# Fitting a minibinder to ClpS, one step at a time

The surface covered here is a stretch of β-strand with neighbouring loops and the end of a helix, mixing hydrophobic patches with charged side chains and exposed backbone. It belongs to ClpS, the ATP-dependent Clp protease adapter protein, from Rhodobacterales. The binder is a helical protein of 91 residues.

Target sequence: MALPLGNTRSMLSNVTLMADRKDNDDNDVGVALDVKPKTKRPPLYKVMILNDDFTPMEFVVMVLERFFGMSHAQSFELMLTVHKKGLAVVGVYSHEIAETKVAQVMDFAQRHQHPLQCTMEKE

Starting binder: SEVEELKERMERTVRKLVNALKELKDPEKIKRLLANGFARLYRLARELPPEDREEMRKIIREIFDKYFSELSKEVPIDKEEVEREIERLLR

Predicted complex (target, then binder):
């Protein structure tokens, strides 16, 4: 549960100000800092759809259109990639949004009695 | 036969699943995805006529043993843990 909600709260407060100081190190103390602050950005997560030979292709296209905002042509091409390779990345999101997308797809597939699987991993 | 056609579809699907799982990093997610995949195959077998169900369950078990052996060479997952998860999902 590293980042349940948003990027603005904890990660930005860590060292954002110090990163902004890089362009002013010449004016003070040889604060030519050998150490640059490491920016801590919330990690991003890729969401992936896995193939099975039982979920109808048109259902996969519908999932991609409805939950991932793809055009029909994009969804069809990505569905073919999933079919051929067994897995494809369908989007990259913050942790909380990726979890929501995975849950939405899994619940939707379950309600329509299709075995389609969706998962996420850190990028 | 219908059972043999289903067996071939299941083998193709499992081969693709195992290949995709090898691309993932997290053994716990790999275990759950593998278990979910097989639980769904067992549910499909339940939809067969009663006389074919036991035969199809045996076929699914053979597929599991074959492809788990292949996957476990590359991914540190425990067979009994996956089997328990499959049973839990079928409960």
């Amino acid at each position: 549960m590293a980042l349940p909600l948003g990027n603005t709260r904890s990660m930005l407060s860590n060292v954002t100000l110090m990163a902004d100081r890089k362009d002013n190190d010449d004016n003070d103390v040889g604060v030519a800092l050998d150490v640059k602050p490491k920016t801590k950005r919330p990690p991003l997560y890729k969401v992936m759809i896995l193939n099975d030979d039982f979920t109808p292709m048109e259902f996969v296209v519908m999932v991609l259109e409805r939950f991932f905002g793809m055009s029909h042509a994009q969804s069809f091409e990505l569905m073919l990639t999933v079919h051929k390779k067994g897995l494809a990345v369908v989007g990259v999101y913050s942790h909380e949004i990726a979890e929501t997308k995975v849950a939405q797809v899994m619940d939707f597939a379950q309600r329509h009695q299709h075995p389609l699987q969706c998962t996420m991993e850190k990028e | 036969s219908e059972v043999e056609e289903l067996k071939e579809r299941m083998e193709r699907t499992v081969r693709k699943l195992v290949n995709a799982l090898k691309e993932l990093k997290d053994p716990e997610k790999i275990k759950r995805l593998l278990a979910n995949g097989f639980a769904r195959l067992y549910r499909l077998a339940r939809e067969l006529p009663p006389e074919d169900r036991e035969e199809m369950r045996k076929i699914i078990r053979e597929i599991f043993d074959k492809y788990f052996s292949e996957l476990s060479k590359e991914v540190p997952i425990d067979k009994e843990e996956v089997e328990r998860e499959i049973e839990r999902l079928l409960r």

Structures and outcomes are all computed, not measured: each change in binding reflects how a structure prediction model rates that variant's interface.

Binder helix 1 runs past the target's D52, D53 and F54 toward L87. A loop then passes target E121, and helix 2 returns along T119 and Q117. Below, residues numbered up to 44 are the binder's, and higher numbers are the target's. Each step mutates the template, the best design so far.

## The two helices around F54

What does G37→N/R40→H do in helix 2?

Prediction: The variant is expected to be a much weaker binder. In the template, G37 grazes target Q117 and R40 rests on P115. The mutant cannot be placed reliably, so neither mutation can be singled out.

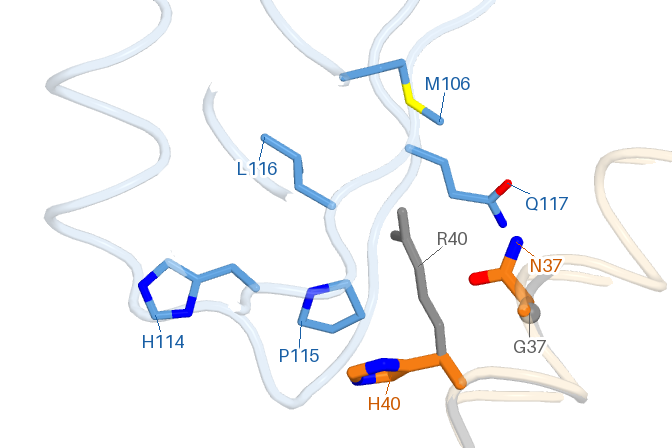
G37→N/R40→H overlaid on the template's pose near target P115 and Q117, with old side chains gray, new ones orange and target residues blue. Each close-up shows one of several predicted models, with close polar atoms joined by dashes; the description keeps to bonds found in a majority of the models.

What about L6→S, early in helix 1?

Prediction: It scores below the template. Leucine lies against target F54, while the small, polar serine finds no lasting partner. The binder shifts, and R9, R12 and T13 lose polar links to D53, suggesting that this hydrophobic contact helps position the helix.

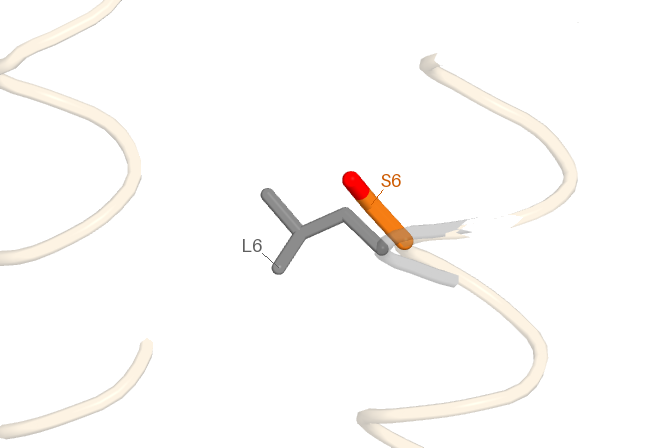
L6→S, with the old binder overlaid on the new pose and no target residue near enough to draw.

How does K29→L/L41→F fare in helix 2?

Prediction: This is a far better predicted binder and becomes the template. K29 only skims target T119 and M120, whereas leucine settles against E121. F41 keeps the F54 contact with a larger, aromatic surface. T13 also rearranges its hydrogen bonds, reaching the D52 backbone, while R12 loses its salt bridge to D53. Improved packing is plausible, though the credit cannot be divided.

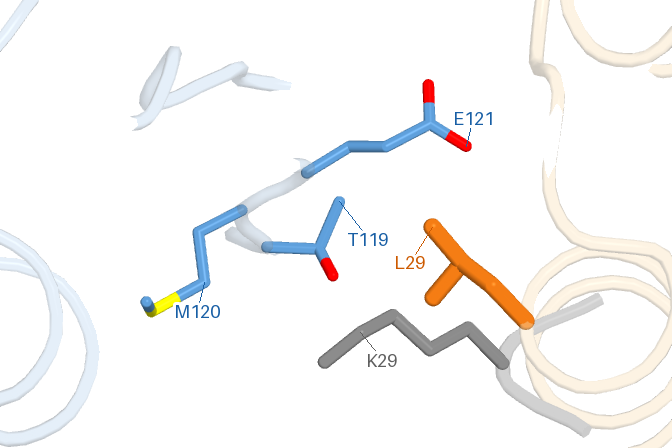
K29→L beside target T119, M120 and E121.

## Helix 1 and the aspartate loop

What happens with T13→R?

Prediction: The variant is predicted to bind far worse. Threonine hydrogen-bonds to target D52 and D53. Arginine touches both, and F54, without those bonds, and R9 loses its contacts too. Despite the acidic surroundings, a compact hydroxyl apparently fits better than a long positive side chain.

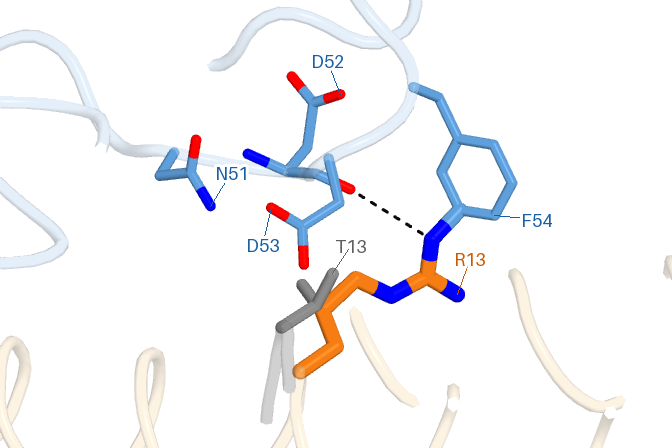
T13→R among target N51, D52, D53 and F54.

And T13→S/K16→W?

Prediction: The pair scores far below the template, with no dependable bound arrangement. Serine retains a hydroxyl, but tryptophan cannot reproduce K16's salt bridge to target D53 and is poorly suited to replace its hydrogen bond to the H83 backbone. Either mutation could contribute.

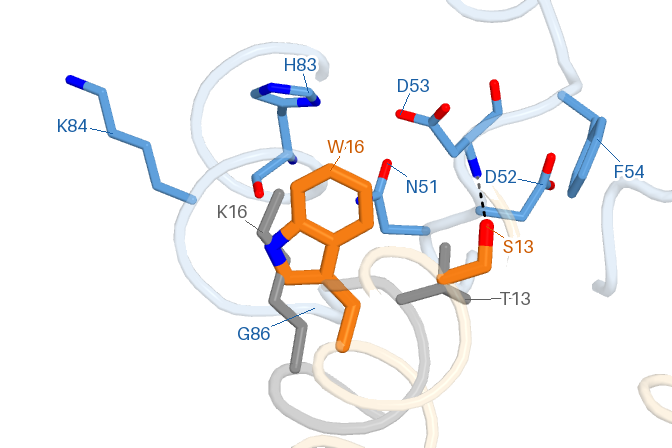
T13→S/K16→W near target D52, D53 and H83.

What does A20→S change further along the helix?

Prediction: It gives a poorer predicted binder. Alanine nestles against target G86 and L87. Serine adds hydrogen bonds to the K85 and L87 backbone, but T13's bonding pattern is disrupted. The new bonds may come at the expense of the fit at the aspartate loop.

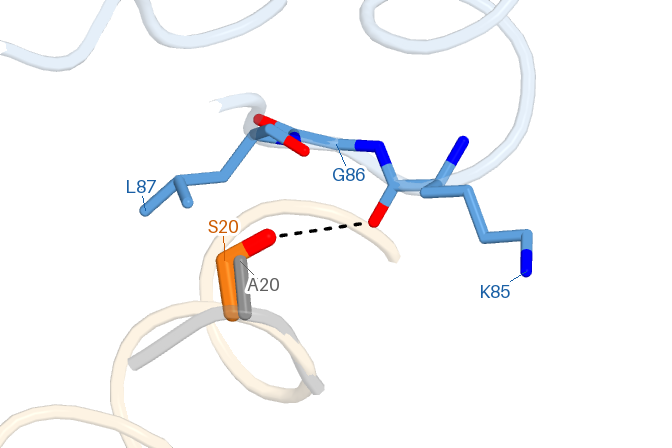
A20→S beside target K85, G86 and L87.

How does L6→N/R9→Y compare?

Prediction: Much weaker binding is expected. Both original residues touch target F54, and R9 also bonds to the D53 backbone. Asparagine makes no persistent contact, tyrosine merely leans on D53, and T13 lets go of D52. Uncovering F54 is a likely part of the cost.

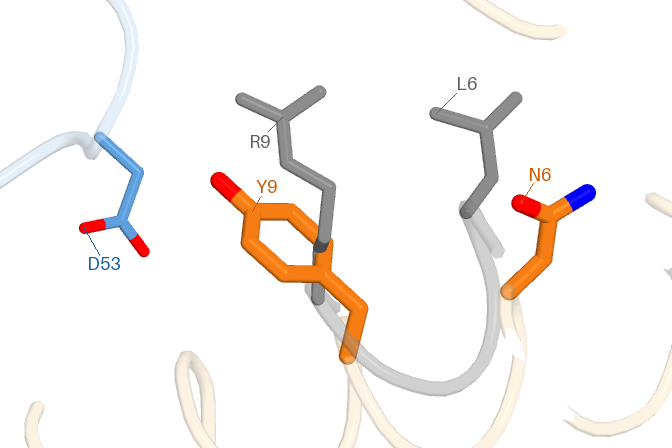
L6→N/R9→Y near target D53, with the old binder overlaid on the new pose.

## Around Q117, P115 and F54

What does G37→N do alone?

Prediction: It scores above the template and is carried forward. Glycine brushes target Q117, and asparagine has no consistent target partner. Elsewhere L24 gains L87, while R9's hydrogen bond and F41's contact with F54 drop out. These contacts do not explain the gain, though replacing a flexible glycine may steady the helix.

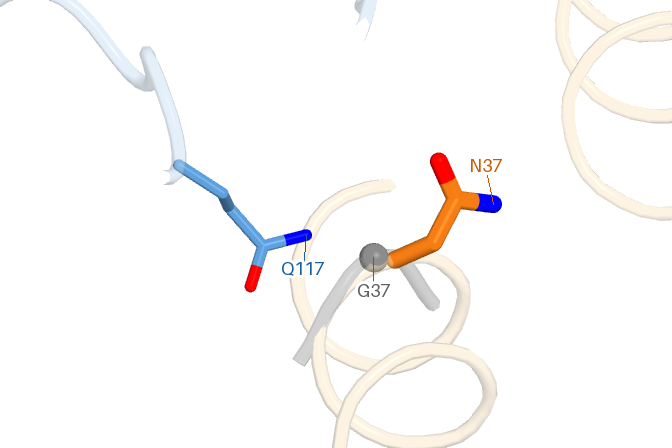
G37→N near target Q117.

What follows from R12→M/R40→H?

Prediction: The variant is expected to be a stronger binder, and both mutations join the template. M12 grazes target D53 as arginine did, and H40 preserves the contacts with F54 and P115. L33 gains a backbone hydrogen bond to Q117, and N36 sits closer against it, which may help. The template now includes both mutations from the first step, so their effect appears to depend on the surrounding sequence.

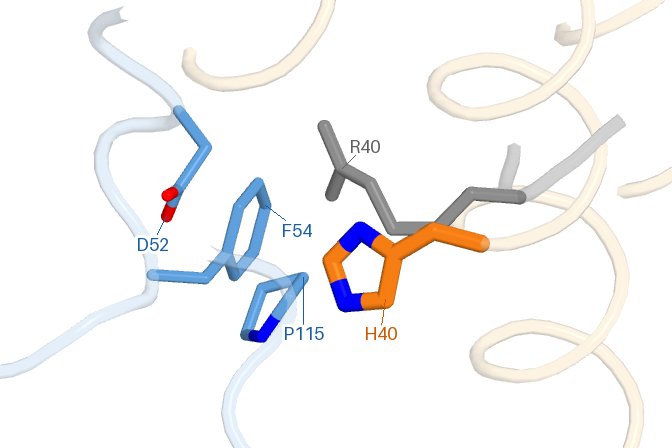
R40→H beside target D52, F54 and P115.

What about L6→A/R9→Y?

Prediction: This variant is predicted to bind much worse. Tyrosine touches target D53 and F54 and bonds to the D53 backbone, but alanine falls short of F54. T13 loses D52, and L29 loses E121. Every replacement tried for L6 gives up F54, a plausible common cause, although tyrosine's own effect is never isolated.

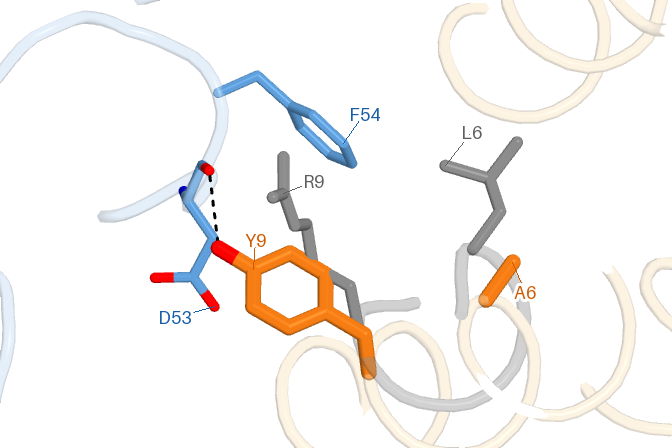
L6→A/R9→Y near target D53 and F54.

## The strand from Q117 to E121

How does K7→R/L29→Q fare?

Prediction: It scores below the template. Neither residue at position 7 holds on to the target. Glutamine exchanges leucine's packing against T119 and E121 for hydrogen bonds to T119 and the M120 backbone, and L6 slips off F54. This hints that nonpolar contact matters more at position 29.

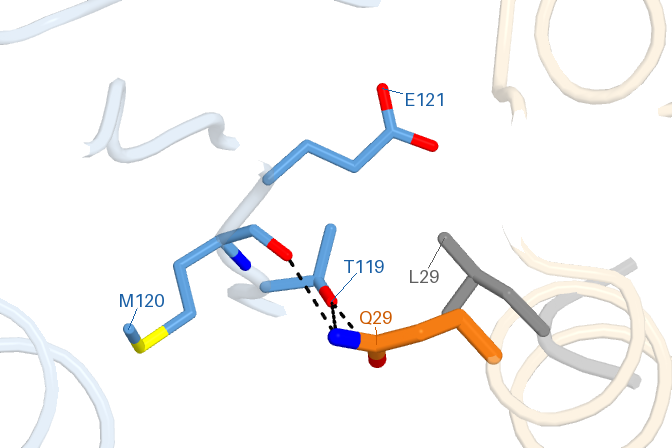
L29→Q beside target T119, M120 and E121.

What does K25→R do in the binder's loop?

Prediction: It scores about level with the template, so lysine stays. Both residues lie against target E121 and bond to it through their own backbone. Arginine adds a hydrogen bond to the K122 backbone but approaches the positive K46, and these effects may cancel.

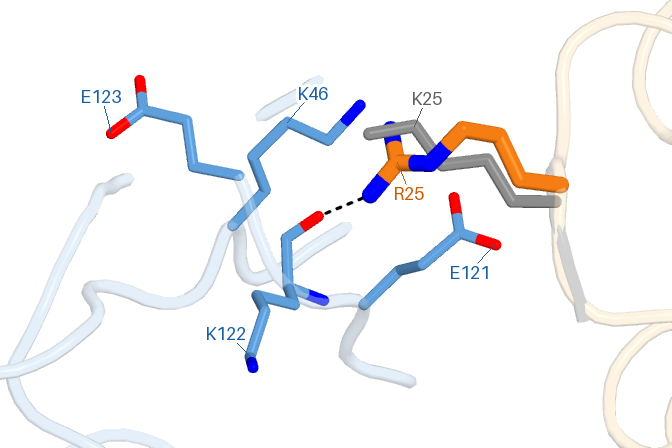
K25→R among target K46, E121, K122 and E123.

What happens with L21→A/L33→S?

Prediction: The result is a far poorer predicted binder that the model cannot position with confidence. In the template, L21 lightly touches target L50, and L33 covers L50, Q117 and T119. Shrinking both probably removes hydrophobic support for this patch.

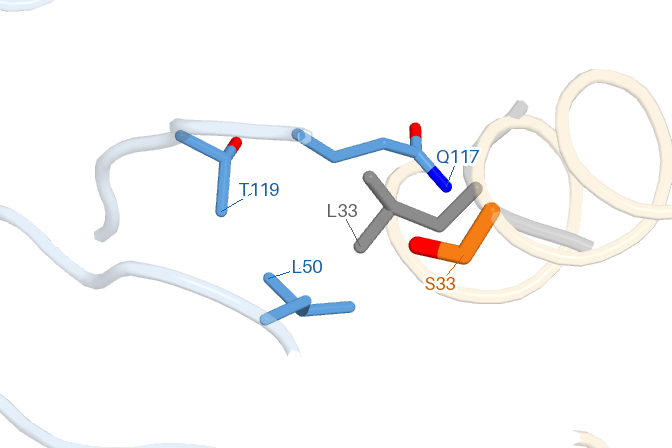
L21→A/L33→S at position 33, overlaid on the template's pose near target L50, Q117 and T119.

And L29→R?

Prediction: It is expected to be a far weaker binder, with no trustworthy placement. Target E121 might look like a partner for arginine, but leucine's role there and at T119 is packing. A long, charged side chain seems a poor substitute.

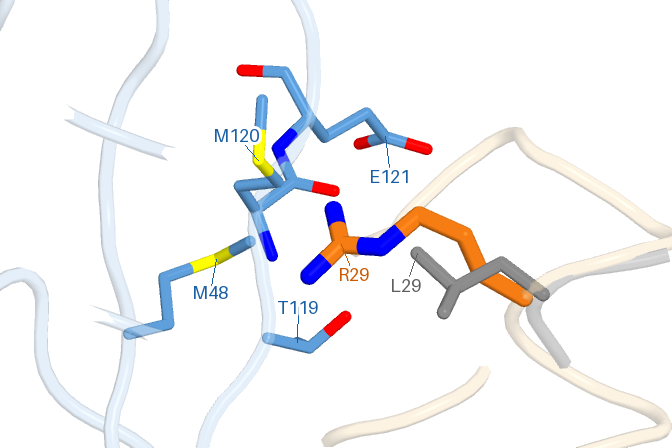
L29→R overlaid on the template's pose near target M48, T119 and E121.

## From D53 across to L50

What does K16→F do in helix 1?

Prediction: It scores far below the template, and the binding position becomes uncertain. Phenylalanine can form neither lysine's salt bridge to target D53 nor its hydrogen bond to the H83 backbone. This single mutation suggests that losing lysine could also account for the T13→S/K16→W result.

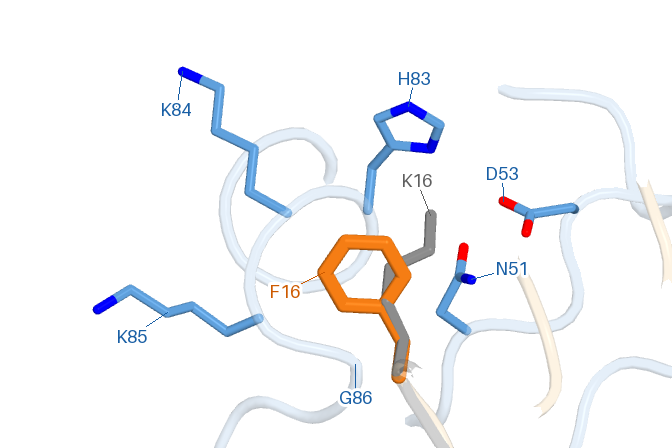
K16→F overlaid on the template's pose near target D53 and H83.

How about L21→S/N36→H?

Prediction: The pair is predicted to bind far worse, without a convincing complex. N36 normally hydrogen-bonds to target Q117, a geometry histidine may not match. L21 has little contact with L50 but could support the binder's own fold. Their effects remain entangled.

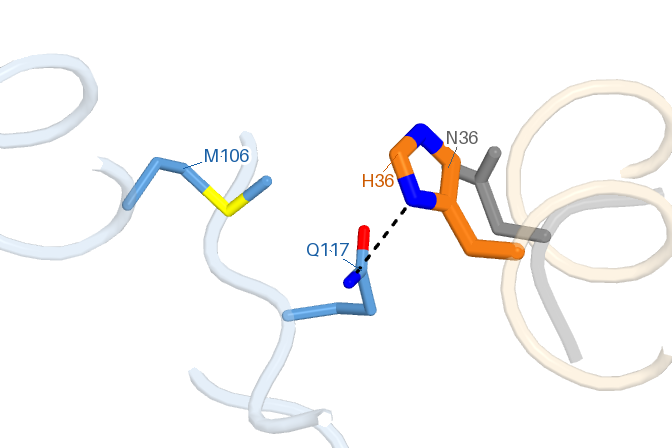
L21→S/N36→H at position 36, near target M106 and Q117.

What changes with L33→Q?

Prediction: Weaker binding is expected. Glutamine still reaches target L50 but loses leucine's contacts with Q117 and T119, along with the backbone hydrogen bond to Q117. Leucine's branched, nonpolar shape seems to seat the helix better.

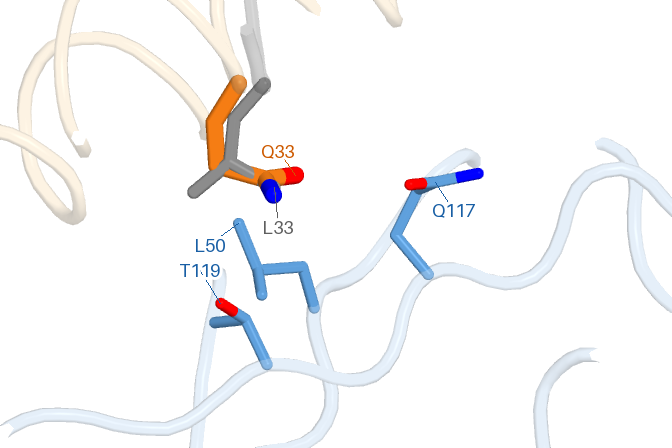
L33→Q beside target L50, Q117 and T119.

What does L29→G/L33→Y do?

Prediction: This is a much poorer predicted binder. Tyrosine keeps leucine's contacts and adds a hydrogen bond to target T119, but glycine abandons T119 and E121, and the binder moves. Lost packing at position 29 is a plausible cause, though tyrosine's bulk may contribute.

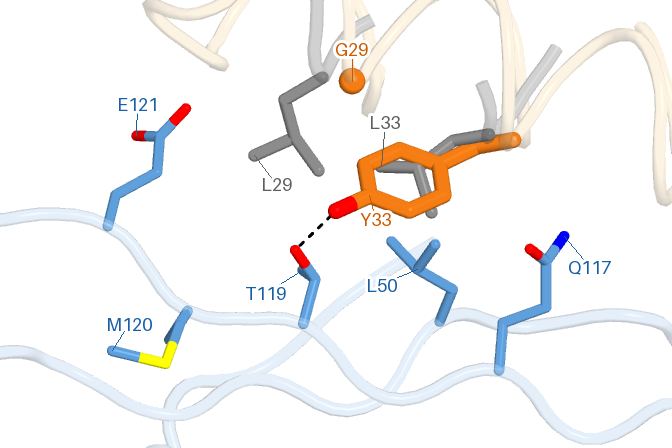
L29→G/L33→Y along target L50, Q117, T119 and E121.

## What the ClpS surface asks for

The best design carries R12→M/K29→L/G37→N/R40→H/L41→F. It is predicted to bind far better than the starting design, with a confidently modelled interface.

Final binder: SEVEELKERMEMTVRKLVNALKELKDPELIKRLLANNFAHFYRLARELPPEDREEMRKIIREIFDKYFSELSKEVPIDKEEVEREIERLLR

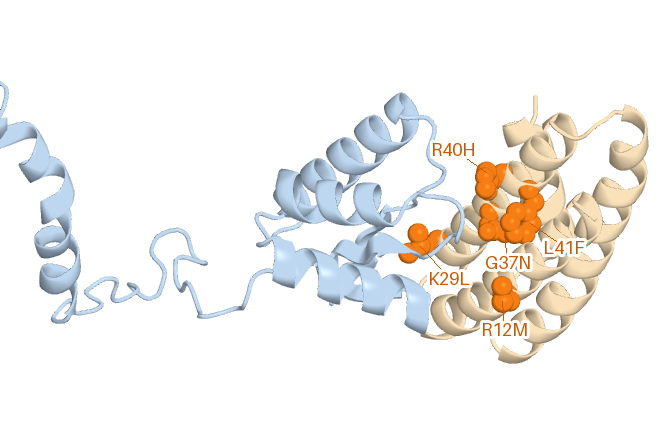
The final complex, with the target pale blue, the binder pale orange and mutated side chains as orange spheres.

The predictions favor hydrophobic contact at both ends of the site. Target F54 is covered by binder L6, together with R9, H40, F41 and L44. Along the strand, leucines at 29 and 33 cover E121, T119, Q117 and L50, while the binder's loop bonds to E121 through its backbone.

Between these patches, the predictions favor precise polar partners: a compact threonine at 13 for D52 and D53, and lysine at 16 for D53 and the H83 backbone. N36 bonds to Q117, though it is never tested alone. Alanine suits position 20 beside L87, and position 25 accepts lysine or arginine.

The changes to avoid, by these predictions, are small or polar residues at 6, polar replacements for the leucines at 29 and 33, an aromatic at 16, and arginine at 13 or 29 on the strength of a nearby acid. An added hydrogen bond offers no dependable gain when existing packing or bonds are lost with it.